# Shaping a nanobody against a DUF1963 protein

A tryptophan sits on a beta strand just short of the C-terminus of our target, a DUF1963 domain-containing protein. Around it lies a site made mostly of loops, mixing aromatic rings, glycines and acidic side chains. Every structure and binding outcome here is computed, not measured.

The target sequence: MTTLMIDAGPSAPDSVVTRRGGVPRAPAGTEWPCCASCEGPMQFLAQVVLNNNLDAGASEGKRGVLALFACQNDPGSCSDWEPTSGGNRALLFPLDGLEPLPCPEGAEGALLMLGEVRAVDLEQEAEDDYDLAREAWAARSERPESSVLGQLGGAPAWFQGDETPSCPSCAGTMPFVVQLEEGPDHSTAMNFGGAGCAYVFACEPCDRALLLWQC

The starting binder, a 126-residue nanobody: EVQLVESGGGVVQPGGSLRLSCAASGFTLRDSPMHWVRQAPGKGPEWVSSIQGVRGLILYADSVKGRFTISRDNSKNTLYLQMNSLRPEDTALYYCARTEKFYYINDTVYMVGLYSSQGTLVTVSS

Numbering runs sequentially along each chain, not by an antibody scheme. The tryptophan is target W213, contacted by K101 and Y103 in the binder's CDR3 loop, while the CDR2 loop meets target F159 and A195. Each mutant is built on and compared with the current lead, initially the starting design.

Mutant 1. Y103→F with V112→L is predicted to bind far worse. In the current lead, binder Y103 lies against target P75, G76, W81 and W213 and hydrogen-bonds to D80, while binder V112 touches G76 and W81. The mutant has no reliable pose, so the missing hydroxyl and the bulkier leucine are both suspects.

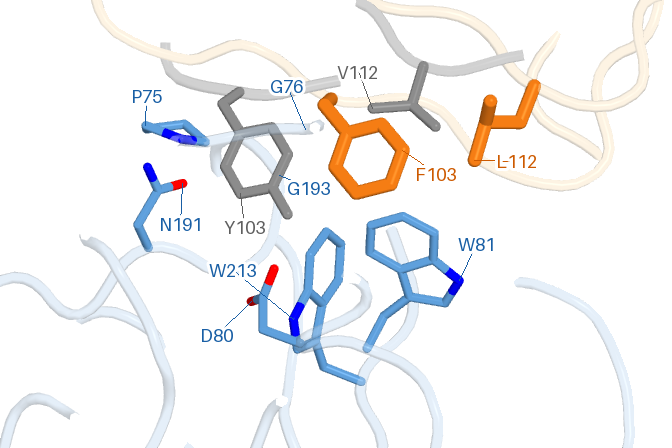
Y103→F and V112→L near target D80, W81 and W213, with old side chains gray, new ones orange and target residues blue. The close-ups each come from a single predicted structure, whose polar contacts are dashed; the text follows the consensus of the predictions, so the two can differ.

Mutant 2. With V54→R and V112→L, predicted affinity decreases sharply. Binder V54 normally rests on target F159, but this nanobody cannot be placed with confidence. Both mutants so far share L112, hinting at limited room beside target G76 and W81.

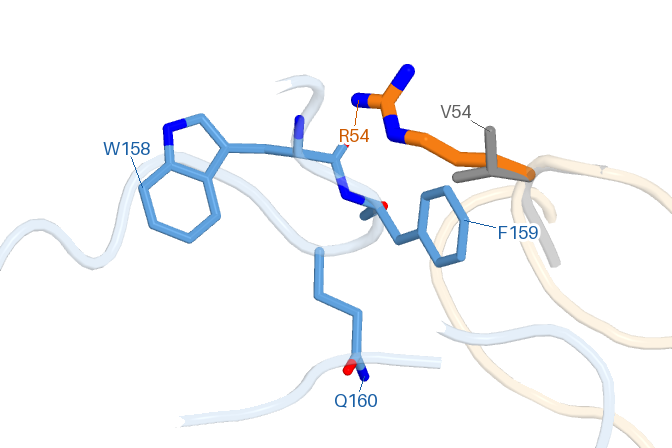
V54→R, overlaid on the earlier pose, near target W158, F159 and Q160.

Mutant 3. Q52→L and F102→A leave predicted affinity about the same. Binder position 52 keeps target C215 but loses A195, and A102, replacing a ring that only grazes the target, makes a backbone hydrogen bond to Q160. The pose shifts and binder E100 loses its own bond to Q160, so gains and losses may cancel. The current lead stays.

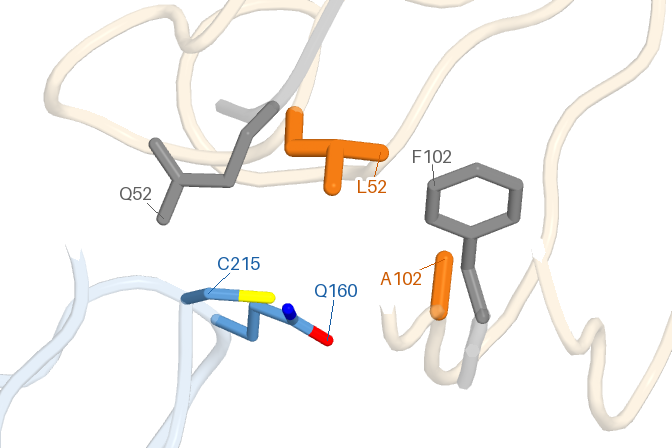
Q52→L and F102→A near target Q160 and C215, with the old binder overlaid on the new pose.

Mutant 4. After R55→Y and L57→N, the modelled interface deteriorates badly, leaving no dependable pose. Binder R55 forms salt bridges with target D131 and E181, which tyrosine cannot replace. Asparagine also puts a polar amide where binder L57 covers target A195.

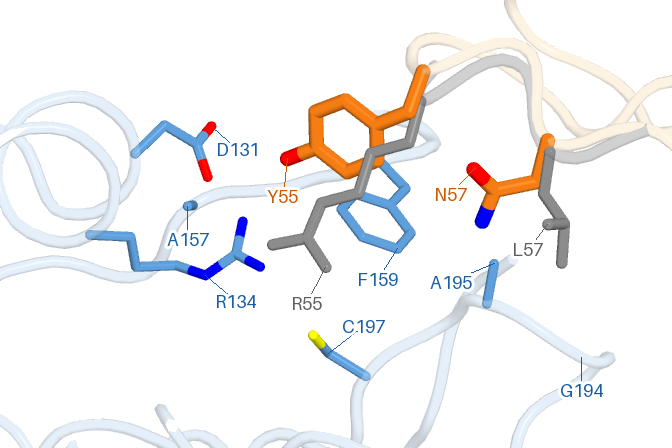
R55→Y and L57→N on the earlier pose, near target D131, F159 and A195.

Mutant 5. Pairing Q52→L with L57→R greatly decreases predicted affinity. Both original side chains contact target A195, and no convincing complex forms without them. Since mutant 3 tolerates L52, the likelier problem is a charged arginine on this small nonpolar patch.

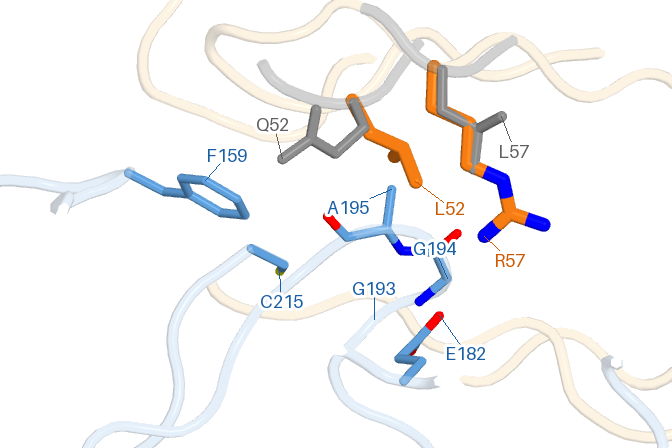
Q52→L and L57→R on the earlier pose, near target G194, A195 and C215.

Mutant 6. E100→S plus K101→D is predicted to bind much worse, and its placement is uncertain. Binder E100 bonds to target Q160 through its backbone, which serine also offers. Binder K101 stretches along target W81 and W213 and bonds to Q160, a job that probably defeats a short, acidic aspartate.

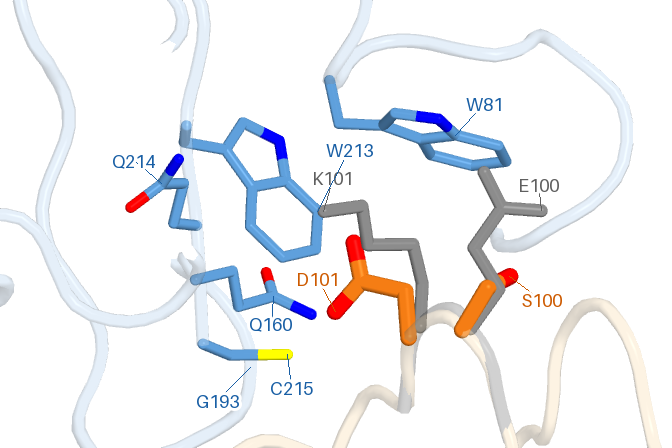
E100→S and K101→D on the earlier pose, near target W81, Q160 and W213.

Mutant 7. With Q52→L and V112→G, the modelled interface deteriorates severely. No trustworthy pose remains, but glycine has no side chain to replace valine against target G76 and W81. Given the earlier tolerance of L52, suspicion falls on binder position 112.

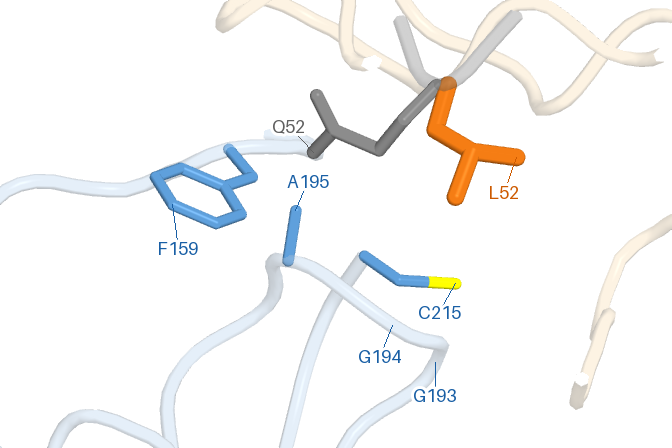
Q52→L on the earlier pose, near target G193, A195 and C215.

Mutant 8. R55→G and E100→D bring a steep decrease in predicted affinity, with no settled pose. Glycine gives up the salt bridges to target D131 and E181 and the packing on F159. That looks costlier than shortening the acid at binder position 100, although neither mutation is tested alone.

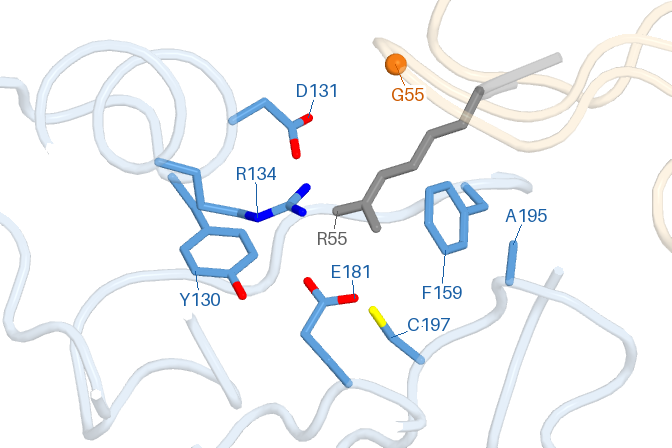
R55→G near target D131, R134, F159 and E181.

Mutant 9. Q52→I with Y103→Q is predicted to bind about as well as the current lead, which is retained. Binder I52 keeps target A195 and C215. Binder Q103 loses most of tyrosine's contacts but still touches target W213 and bonds to the G76 backbone, suggesting that a ring is optional here.

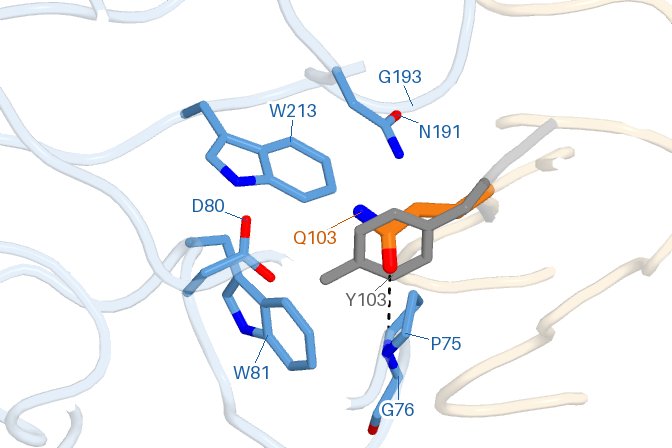
Y103→Q near target P75, G76, D80 and W213.

Mutant 10. Under R55→D and L57→Q, predicted affinity decreases heavily and the pose becomes unreliable. Aspartate would face target D131 and E181 with their own charge, plausibly turning attraction into repulsion. Glutamine, meanwhile, is a more polar partner than leucine for target A195.

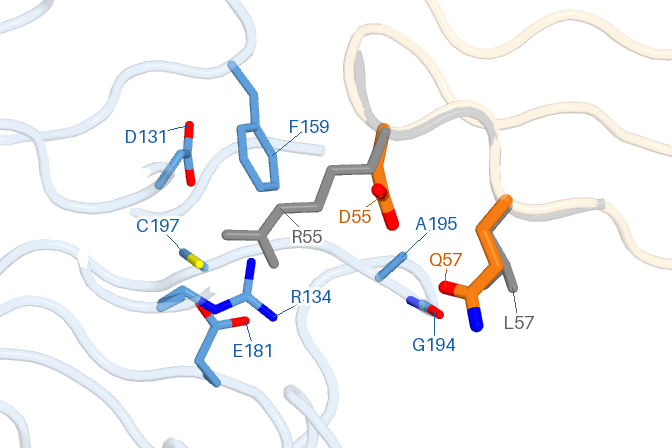
R55→D and L57→Q on the earlier pose, near target D131, E181 and A195.

Mutant 11. K101→I with Y103→P is predicted to bind far worse, yielding no credible complex. Both original residues lie against target W81 and W213. Isoleucine cannot make lysine's hydrogen bond to target Q160, and proline may distort the binder's loop.

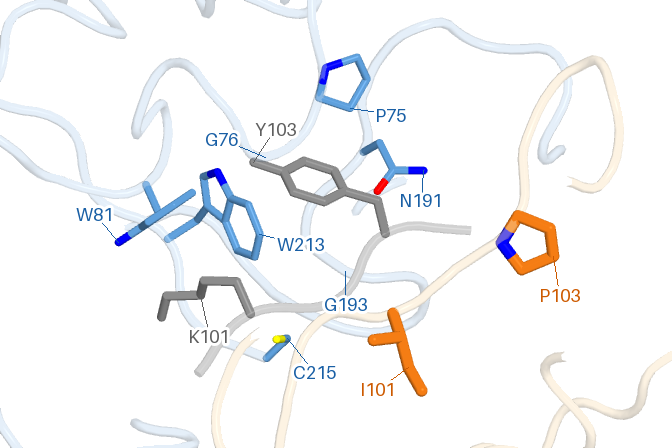
K101→I and Y103→P on the earlier pose, near target P75, W81 and W213.

Mutant 12. With V54→R and F102→A, the modelled interface improves, and this becomes the current lead. Little changes locally: binder R54 still rests on target F159, and A102 only brushes the surface. Nearby, binder Q52 trades its contact with target C215 for a hydrogen bond to the G193 backbone, and binder G53 bonds backbone to backbone with C215. Removing the ring may let the loops settle, but either mutation could contribute.

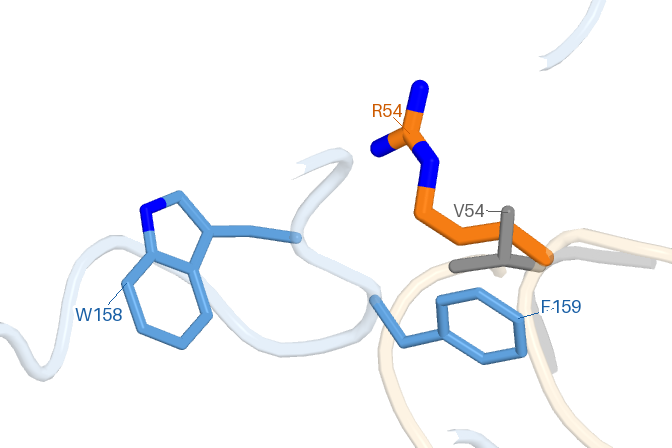
V54→R beside target W158 and F159.

Mutant 13. E100→A and A102→V decrease predicted affinity substantially. Binder A100 keeps the backbone bond to target Q160, and V102 skims G193 and C215 as alanine does. Binder Q52 loses its bond to G193, but the contacts otherwise leave so large a drop unexplained.

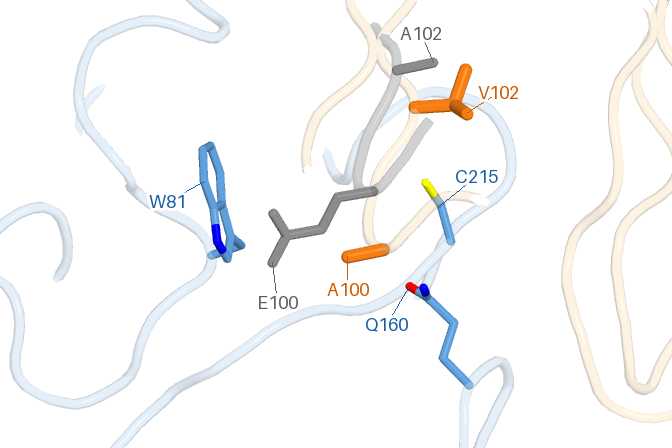
E100→A and A102→V near target W81, Q160 and C215.

Mutant 14. Following Y103→W and Y104→G, the modelled interface deteriorates markedly. Binder W103 keeps most of the packing but loses the bond to target D80, a loss that mutant 9 tolerates. Binder Y104 makes only glancing contact with target N191 and G193, so glycine may hurt by loosening the loop instead.

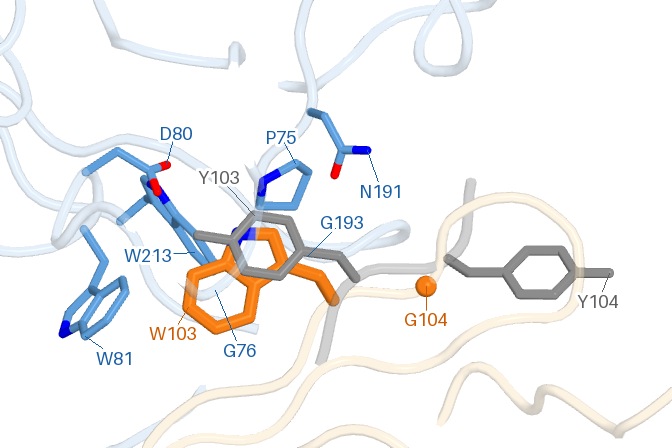
Y103→W and Y104→G near target D80, N191, G193 and W213.

Mutant 15. R54→V with K101→R increases predicted affinity, and both mutations enter the current lead. Binder position 54 returns to valine, still against target F159. Binder R101 keeps lysine's contacts with target W81 and W213, adding a salt bridge to E163 and a hydrogen bond to the W213 backbone. Arginine's longer reach and broad charged tip are the likeliest explanation, though not isolated here.

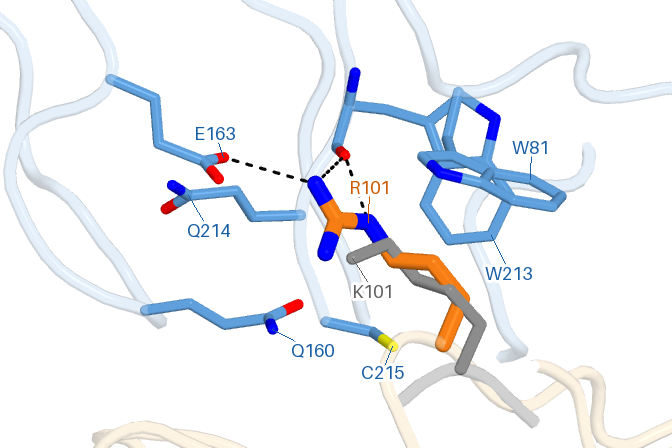
K101→R near target W81, Q160, E163 and W213.

Mutant 16. R101→S plus Y104→T is predicted to bind much worse, with no well-defined pose. Serine is presumably too short to span the target's tryptophans and has no charge to offer E163. Threonine may also disturb the backbone hydrogen bond that binder Y104 now makes with target G193.

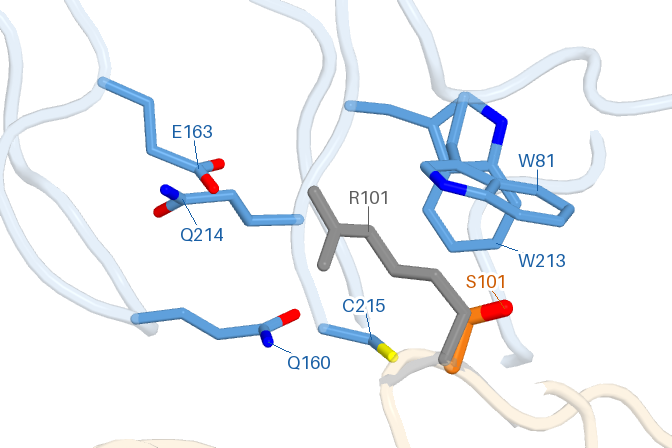
R101→S on the earlier pose, near target W81, E163 and W213.

Mutant 17. With S32→R and Y103→I, the modelled interface improves, and the current lead takes both mutations. In CDR1, binder R32 just reaches target Q160, where serine has no consistent contact. Binder I103 keeps target P75 and W213 while giving up G76, D80 and W81. Binder Y104 gains a backbone bond to target N191, binder Y110 meets P75, and binder E100 no longer sits near the like charge of target E82. The benefit may come from these surrounding adjustments.

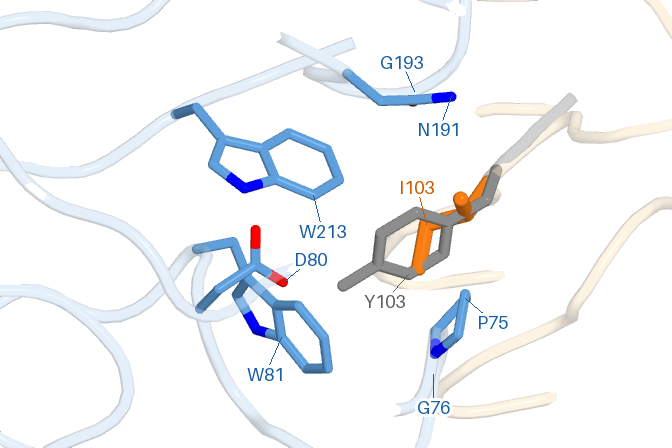
Y103→I near target P75, D80, W81 and W213.

Mutant 17 is the best design overall and is predicted to bind far better than the start. It differs by S32→R, K101→R, F102→A and Y103→I.

Its sequence: EVQLVESGGGVVQPGGSLRLSCAASGFTLRDRPMHWVRQAPGKGPEWVSSIQGVRGLILYADSVKGRFTISRDNSKNTLYLQMNSLRPEDTALYYCARTERAIYINDTVYMVGLYSSQGTLVTVSS

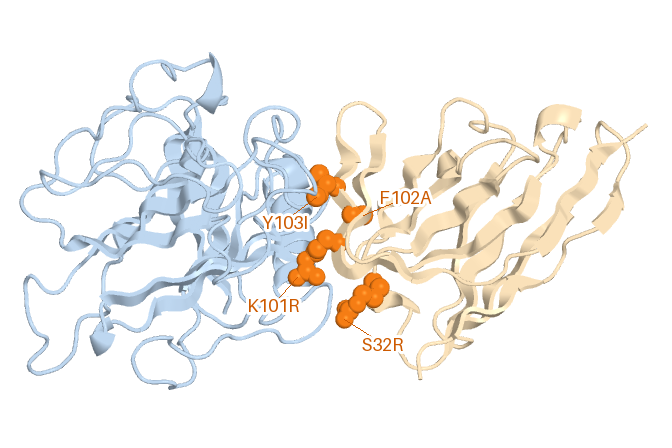
The final complex, with the target pale blue, the binder pale orange and side chains that differ from the start as orange spheres.

So what does this target want? The predictions favor two binder arginines that combine packing with charge pairing: R55 against target F159, D131 and E181, and R101 against W81, W213 and E163. Around them they favor moderate hydrophobic side chains, with binder L57 on target A195, I103 on P75 and W213, and V112 on G76 and W81. Binder I105 and Y110 also cover P75, and position 54 can meet F159 with valine or arginine.

The favored designs also hydrogen-bond to the target's loops, through binder Q52 and the backbones of E100 and Y104, and keep a small alanine at 102. Because the mutations come in pairs, each warning is an inference. Still, the predictions argue against removing the positive charge at binder 55 or 101, making 57 polar, resizing V112, replacing E100 or Y104, or putting proline at 103.